Editing a nanobody against an ArsR family transcriptional regulator

The starting design was a nanobody that sat with all three binding loops against a patch of helices and an adjoining loop on an ArsR family transcriptional regulator. All structures and binding outcomes here were predicted by a model, and none was measured in an experiment.

Target sequence: MPACCPPAEPMPPVPREEGEQGEQLARLAKALAHPARVAIIRLLVRHEGCIVGEIVDELPLAQSTISQHLKQLKDAGLVRGEVDGPRICYCVEPGAVALFKALVAAL

Starting nanobody: QLQLVESGGGLVQAGGSMRLSCAASGSIANSIMGWHRQAPGKQRELVAAISSLMTNYDDSVKGRFTISRDNTKNTVYLQMNSLKVEDTAVYYCARREGSGGNTKYYWGQGTQVTVSS

Predicted complex (target, then binder):
């Protein structure tokens, strides 16, 4: 793990209400409903959960496109980013991924 | 030195299909590979790119063109269907290399694709 990457957050509890489960599932599914965002998640997993530096060097996308996808993943809680001097660390949130899996399993 | 050799270009009628191949002299498994095109009087533009994790297409070719690769043959392909006159261009195979934001391209010599109406 690079030093700039914060500790992972634990898996949030699965909501008890079916309506809340559906809303959370839809929100997380929407964040993953683009091949570029799936590719970003897979890239982070390939790098042991975190990357320091340029994701653009690893994907066939423009930097501005990658930044937009990262924002959507961050807003959904699937990715976290921290400033580390002149660089930014990006890490997958394994707890959010686990929540998504649990919500799908509860269908 | 990585070398890229395109083949498969030629003349085709609008609505037709064509497949381009790009043979690389070395491994492409961990590379971003792509096809670019340049029509007369225009700038070279990205058509499609591929890595181990995803593909990317220019909007003008989505649904008509498919990039693929065979890592065991170090070859990249561009399947072009439903061709239009505006697809006429020299098509270049490219390997994009870069680390830490330092992007460099290696180009093939190009293959002409001409779509007649």
């Amino acid at each position: 793990m690079p030093a700039c990457c914060p500790p992972a957050e634990p898996m949030p509890p699965v909501p008890r209400e079916e309506g809340e489960q559906g809303e959370q599932l839809a929100r997380l599914a929407k964040a993953l409903a683009h091949p570029a965002r799936v590719a970003i998640i897979r890239l982070l997993v390939r790098h042991e959960g975190c990357i320091v530096g340029e994701i653009v060097d690893e994907l066939p996308l423009a930097q501005s496109t990658i930044s937009q996808h990262l924002k959507q993943l961050k807003d959904a809680g699937l990715v976290r980013g921290e400033v580390d001097g002149p660089r930014i660390c990006y890490c997958v949130e394994p707890g959010a991924v686990a929540l998504f899996k649990a919500l799908v399993a509860a269908l | 030195q990585l070398q890229l050799v395109e083949s498969g270009g030629g003349l085709v009628q609008a609505g037709g299909s064509m497949r381009l191949s790009c043979a690389a002299s070395g491994s492409i498994a961990n590379s971003i590979m792509g096809w670019h095109r340049q029509a007369p009087g225009k700038q070279r533009e990205l058509v499609a790119a591929i890595s181990s994790l995803m593909t990317n297409y220019d909007d003008s070719v989505k649904g008509r063109f498919t990039i693929s690769r065979d890592n065991t043959k170090n070859t990249v392909y561009l399947q072009m269907n439903s061709l239009k006159v505006e697809d006429t261009a020299v098509y270049y195979c490219a390997r994009r290399e870069g680390s830490g934001g330092n992007t460099k391209y290696y180009w093939g010599q190009g293959t002409q694709v001409t779509v007649s109406s």

Numbering is sequential along each chain and follows no antibody scheme. The nanobody's Ile32 in CDR1 and Ser51, Met54 and Asn56 in CDR2 gathered around target Pro60, while its Ser52 and Leu53 met the helix bearing target Arg46. In CDR3, Arg96 hydrogen-bonded to the target's backbone, and the main chain of Gly100 and Gly101 bonded to target Asp57. Each mutant was built on and compared with the best design so far, called the reference.

The first mutant combined E97G and T103I in CDR3, where neither Glu97 nor Thr103 had a steady target contact. Predicted affinity rose, and this became the reference. Gly97 made no lasting contact, while Ile103 grazed target Val56. A more hydrophobic side chain near that valine may have helped, although the edits were not tried separately.

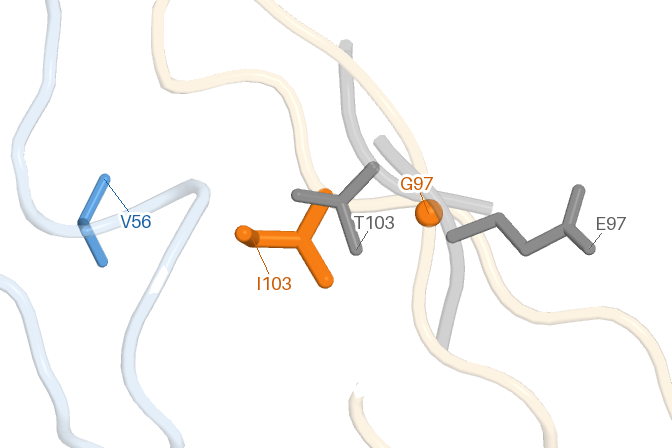
T103I and E97G are shown with target Val56, with old side chains in gray, new ones in orange and target residues in blue. Throughout, dashed lines are the polar contacts of just the one model drawn; some don't hold up in repeat predictions, and the text doesn't count them.

Next came S31L in CDR1 and N102R in CDR3. Ser31 had no stable partner, and Asn102 only brushed target Asp57. The pair was computed to be favorable and was carried forward. The new residues touched no more than the old, but nanobody Arg96 gained a hydrogen bond to the backbone of target Leu61, while nanobody Leu53 and Asn56 lost their packing on target Ala39 and Pro60, respectively. The benefit may have come from a small shift in seating.

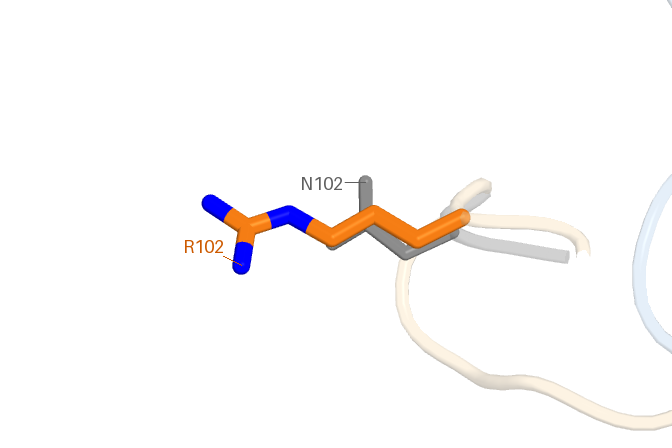
N102R is shown, with no target residue near enough to draw.

I32V was paired with R102Y. Ile32 had rested on target Glu58, Leu59 and Pro60, and Arg102 had skimmed target Asp57. The mutant came out far behind in the prediction. Tyr102 kept the faint contact, but Val32 no longer reached Leu59, and added packing by nanobody Asn56 and Ile103 did not compensate. Valine is one carbon smaller and may have left a gap, though losing a positive charge near Asp57 could also have mattered.

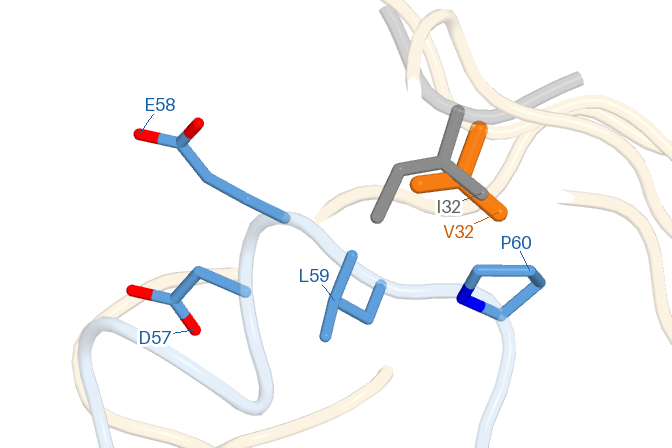
I32V is shown against target Asp57, Glu58, Leu59 and Pro60.

S52W replaced the CDR2 serine that hydrogen-bonded to target Arg46. The modelled interface deteriorated sharply. Trp52 lay against Arg46 without the hydrogen bond, and nanobody Leu53 lost its own contact with that arginine. Aromatic rings often pair well with arginine, but here the bulky ring apparently cost more than it supplied.

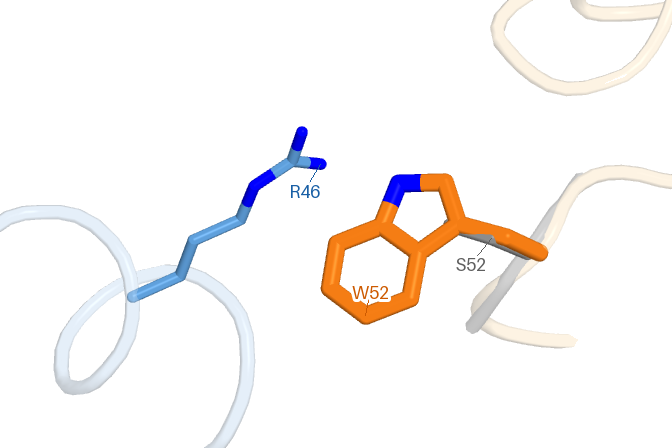
S52W is shown beside target Arg46.

I50A and S51Y changed two CDR2 neighbors, of which Ile50 lightly touched target Pro60 and Ser51 packed against it. Together they were predicted to be highly damaging. No reliable binding pose emerged, so new contacts could not be read. Tyrosine may have been too large for the space beside the proline, or trimming Ile50 may have weakened the loop's support.

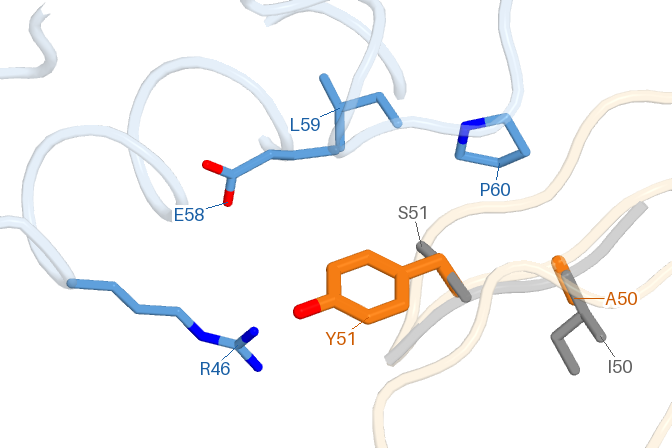
S51Y and I50A are laid onto the earlier design's pose, with target Arg46, Glu58, Leu59 and Pro60.

S51M and R96I altered the same serine beside target Pro60 and the arginine that bonded to the backbone of target Val56, Leu59 and Leu61. Predicted affinity fell steeply, and the nanobody could not be placed with confidence. An isoleucine side chain cannot donate hydrogen bonds as arginine does, and methionine might have crowded the proline. Either could account for the loss.

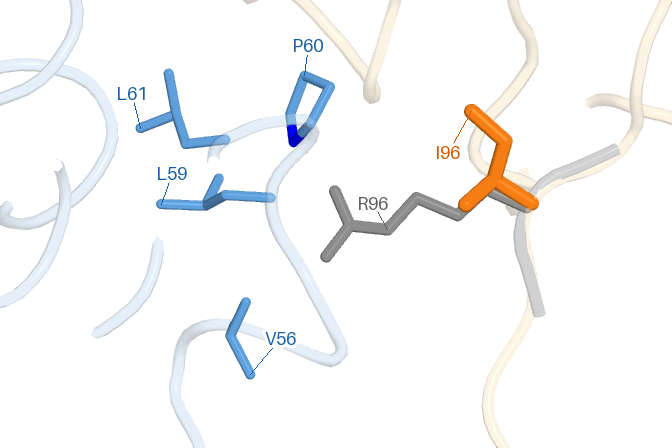
R96I is laid onto the earlier design's pose, with target Val56, Leu59, Pro60 and Leu61.

Another mutant joined I32T to G100R. Ile32 had covered target Glu58 through Pro60, and the backbone of Gly100 had bonded to target Asp57. The combination was computed to be strongly unfavorable, with no dependable pose. Threonine offers less hydrophobic surface, and arginine, despite a charge suited to aspartate, may have disturbed a turn that needed glycine.

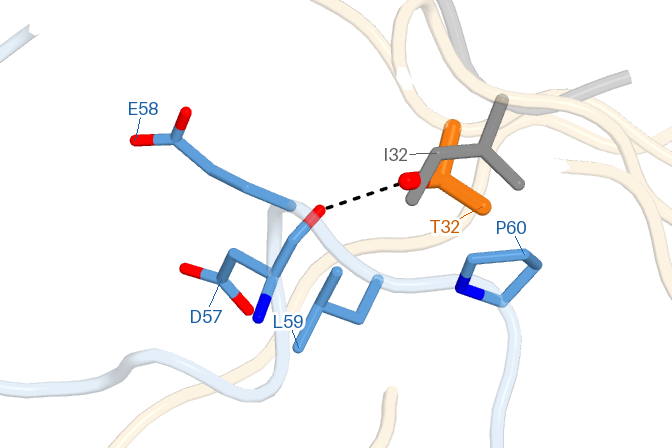
I32T is shown with target Asp57, Glu58, Leu59 and Pro60.

K104Y exchanged a CDR3 lysine that had no persistent contact with the target. The modelled interface improved, making this mutant the reference. Tyr104 had no steady contact either, but the backbone of nanobody Ser99 now bonded to target Asp57, and nanobody Ile103 settled onto target Val56. The tyrosine probably acted indirectly, by favoring a loop shape that presented its neighbors better.

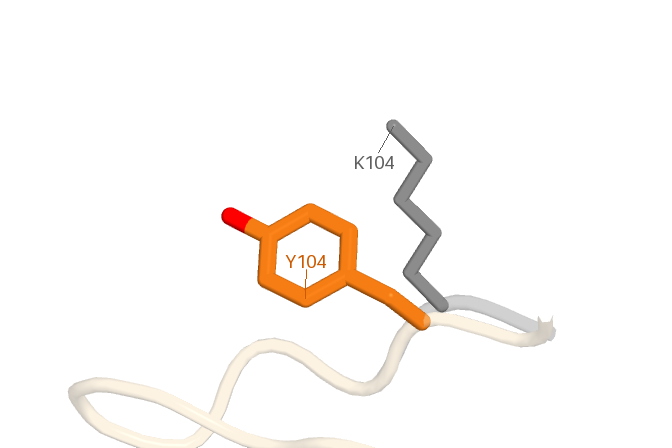
K104Y is shown, with no target residue within drawing distance.

G98S added a small side chain where CDR3 had just grazed target Asp57. Predicted affinity dropped a long way. Ser98 packed on Asp57 and bonded to its backbone, but the recently gained contacts of nanobody Ser99 and Ile103 disappeared. The new local bond seems to have come at the expense of the wider loop's fit.

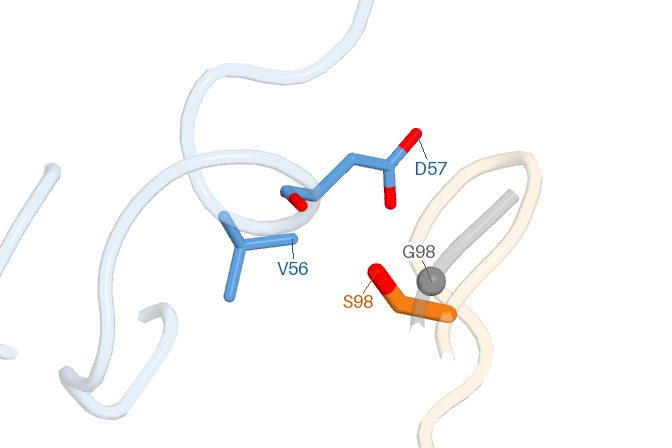
G98S is shown near target Val56 and Asp57.

L53G was tried with S99M. Leu53 had nestled among target Arg42, Leu43, Arg46 and Leu59, while Ser99 had bonded through its backbone to target Asp57. The prediction put this mutant far behind and gave it no trustworthy pose. Removing the leucine plausibly emptied a hydrophobic contact site, although the methionine's share could not be separated.

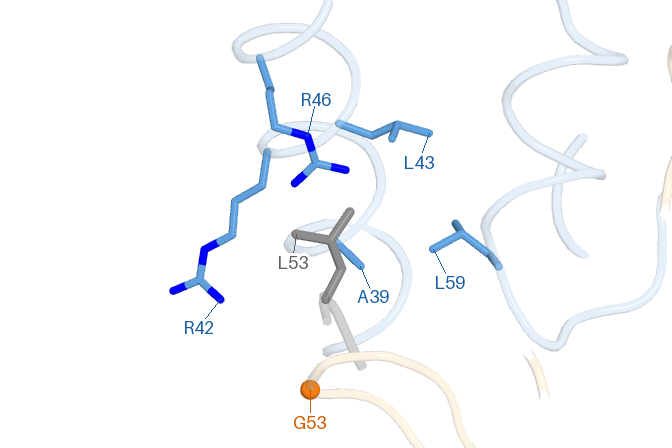
L53G is shown with target Ala39, Arg42, Leu43, Arg46 and Leu59.

I32M and S51W changed two residues that both lay against target Pro60, with Ile32 also meeting target Glu58 and Leu59. They were predicted to be severely damaging, and the binding position became uncertain. Like tyrosine and methionine before it, tryptophan may have overfilled position 51, though each of these came with a second edit.

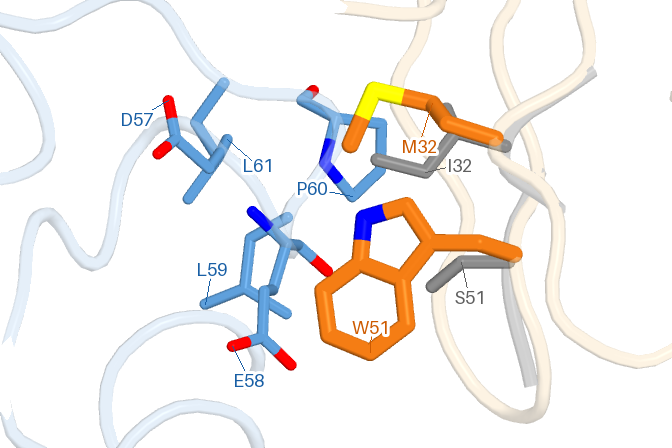
I32M and S51W are laid onto the earlier design's pose, with target Asp57 through Leu61.

L31S and G97E restored two starting residues at positions where Leu31 and Gly97 had no steady target contact. Predicted affinity was essentially unchanged, and the reference kept Leu31 and Gly97. Neither restored residue engaged the target. This suggested that the early gains owed more to T103I and N102R, although the comparison was made with Tyr104 already present.

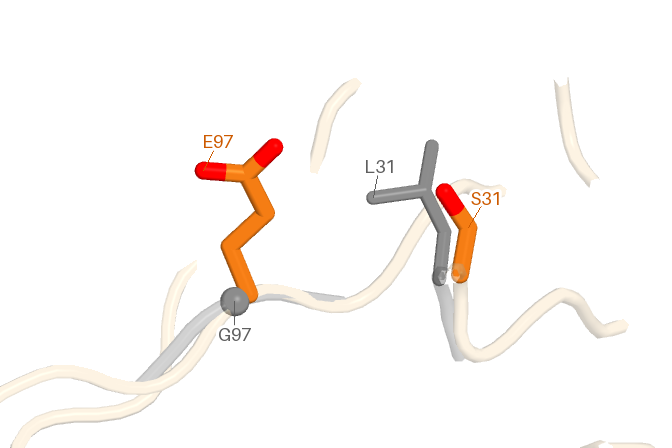
L31S and G97E are shown, with no target residue close enough to include.

R96Q was combined with G98S, replacing the arginine bonded to target Val56, Leu59 and Leu61 and the glycine that brushed target Asp57. The result was computed to be very unfavorable, and no convincing pose was found. Glutamine is shorter and uncharged, so it may not have spanned those backbone groups. However, G98S had been costly alone, which left the effect of R96Q unresolved.

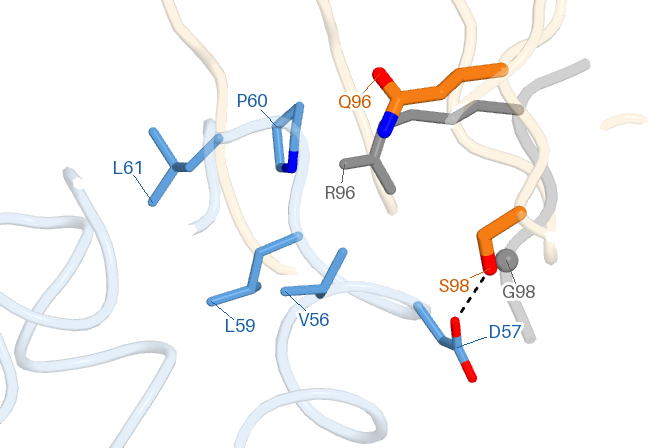
R96Q and G98S are shown with target Val56, Asp57, Leu59, Pro60 and Leu61.

I32H changed only the isoleucine lying across target Glu58, Leu59 and Pro60. The modelled interface deteriorated badly, leaving no well-defined pose. This single edit tied the loss to position 32, where a flat, polar ring was presumably a poor substitute for a branched hydrocarbon.

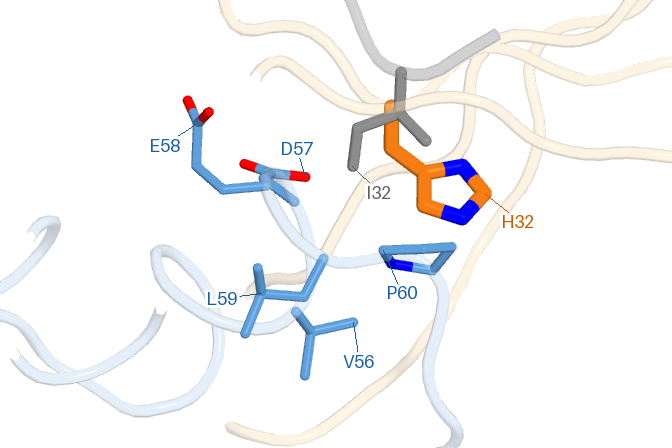
I32H is shown with target Val56 through Pro60.

G101N replaced a CDR3 glycine whose backbone bonded to target Asp57. Predicted affinity fell heavily. Asn101 held no steady contact, and nanobody Ile103 lost its packing on target Val56. Nanobody Ser99 now bonded to Asp57 through its side chain instead of its backbone, and nanobody Asn56 regained packing on target Pro60. Glycine may have allowed a close approach that asparagine could not reproduce.

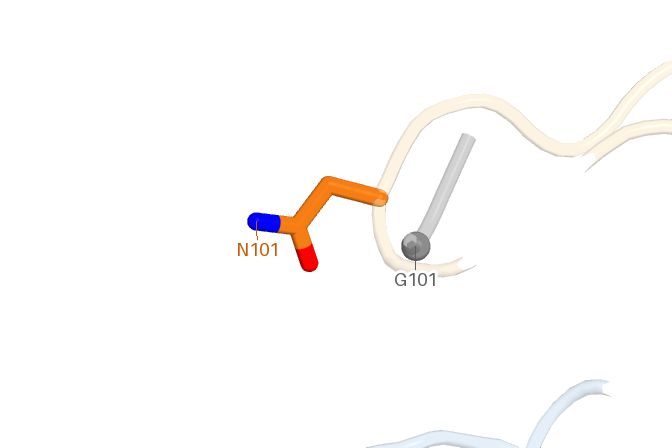
G101N is shown with the old binder laid onto the new pose and no target residue near enough to draw.

G98S and S99A together altered the glycine that skimmed target Asp57 and the serine whose backbone bonded to it. The mutant came out far behind the reference in the prediction. Ser98 again packed on Asp57 and bonded to its backbone, while Ala99 scarcely reached it and nanobody Ile103 no longer packed on target Val56. The resemblance to G98S alone suggested the same disturbance, which alanine did not relieve.

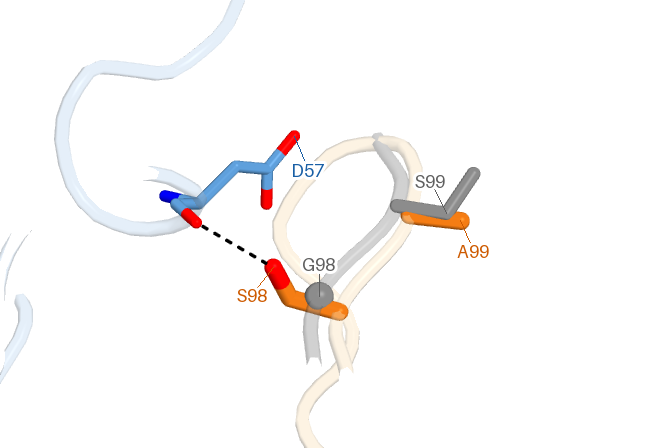
G98S and S99A are shown beside target Asp57.

I32V and Y104G shortened the isoleucine on target Glu58, Leu59 and Pro60 and removed a tyrosine with no steady contact. The pair was predicted to be very damaging, and its placement remained unsettled. Thinner packing at position 32 and a looser CDR3 were both plausible causes.

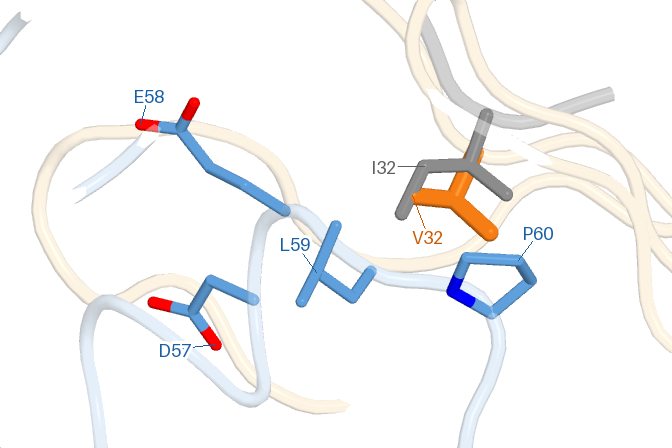
I32V is shown alongside target Asp57, Glu58, Leu59 and Pro60.

The best design overall was the reference established by K104Y, carrying S31L, E97G, N102R, T103I and K104Y. It came out far ahead of the start in the prediction, and its interface was modelled with moderate confidence.

Final nanobody: QLQLVESGGGLVQAGGSMRLSCAASGSIANLIMGWHRQAPGKQRELVAAISSLMTNYDDSVKGRFTISRDNTKNTVYLQMNSLKVEDTAVYYCARRGGSGGRIYYYWGQGTQVTVSS

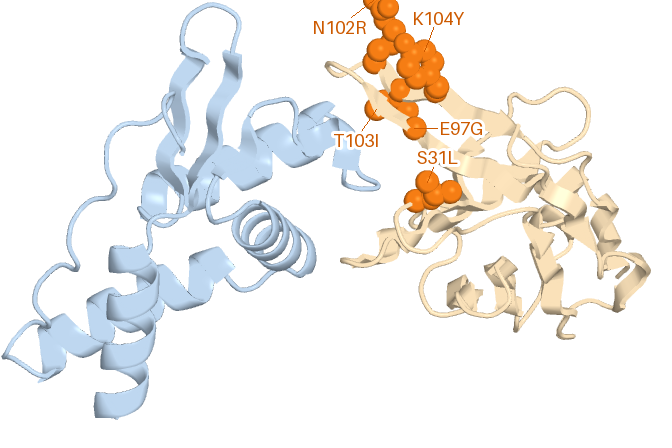
The whole final complex is shown with the target in pale blue, the binder in pale orange and side chains that differ from the start as orange spheres.

Against this target, the predictions favored a close fit around target Pro60, supplied by nanobody Ile32, the small Ala49 and Ser51, the hydrophobic Met54, and Asn56 with its bond to the proline's backbone. At the helix bearing target Arg46, they favored a small hydrogen-bonding residue at nanobody position 52 and an aliphatic one at 53. In CDR3, the preferred arrangement had Arg96 reaching the backbone of target Val56, Leu59 and Leu61, the main chain of Ser99, Gly100 and Gly101 holding target Asp57, and the hydrophobic Ile103 on target Val56.

The predicted gains came from the margins of this interface, with tyrosine at nanobody position 104 the clearest case, while positions 31 and 97 tolerated a joint reversion. Single edits argued against histidine at 32, tryptophan at 52 and replacing the glycines at 98 or 101. Paired edits argued, less decisively, against other substitutes for Ile32, bulk at 51 and removing Leu53, Arg96 or Gly100. Overall, the predictions favored keeping the central contacts intact and adjusting the CDR3 residues beside them.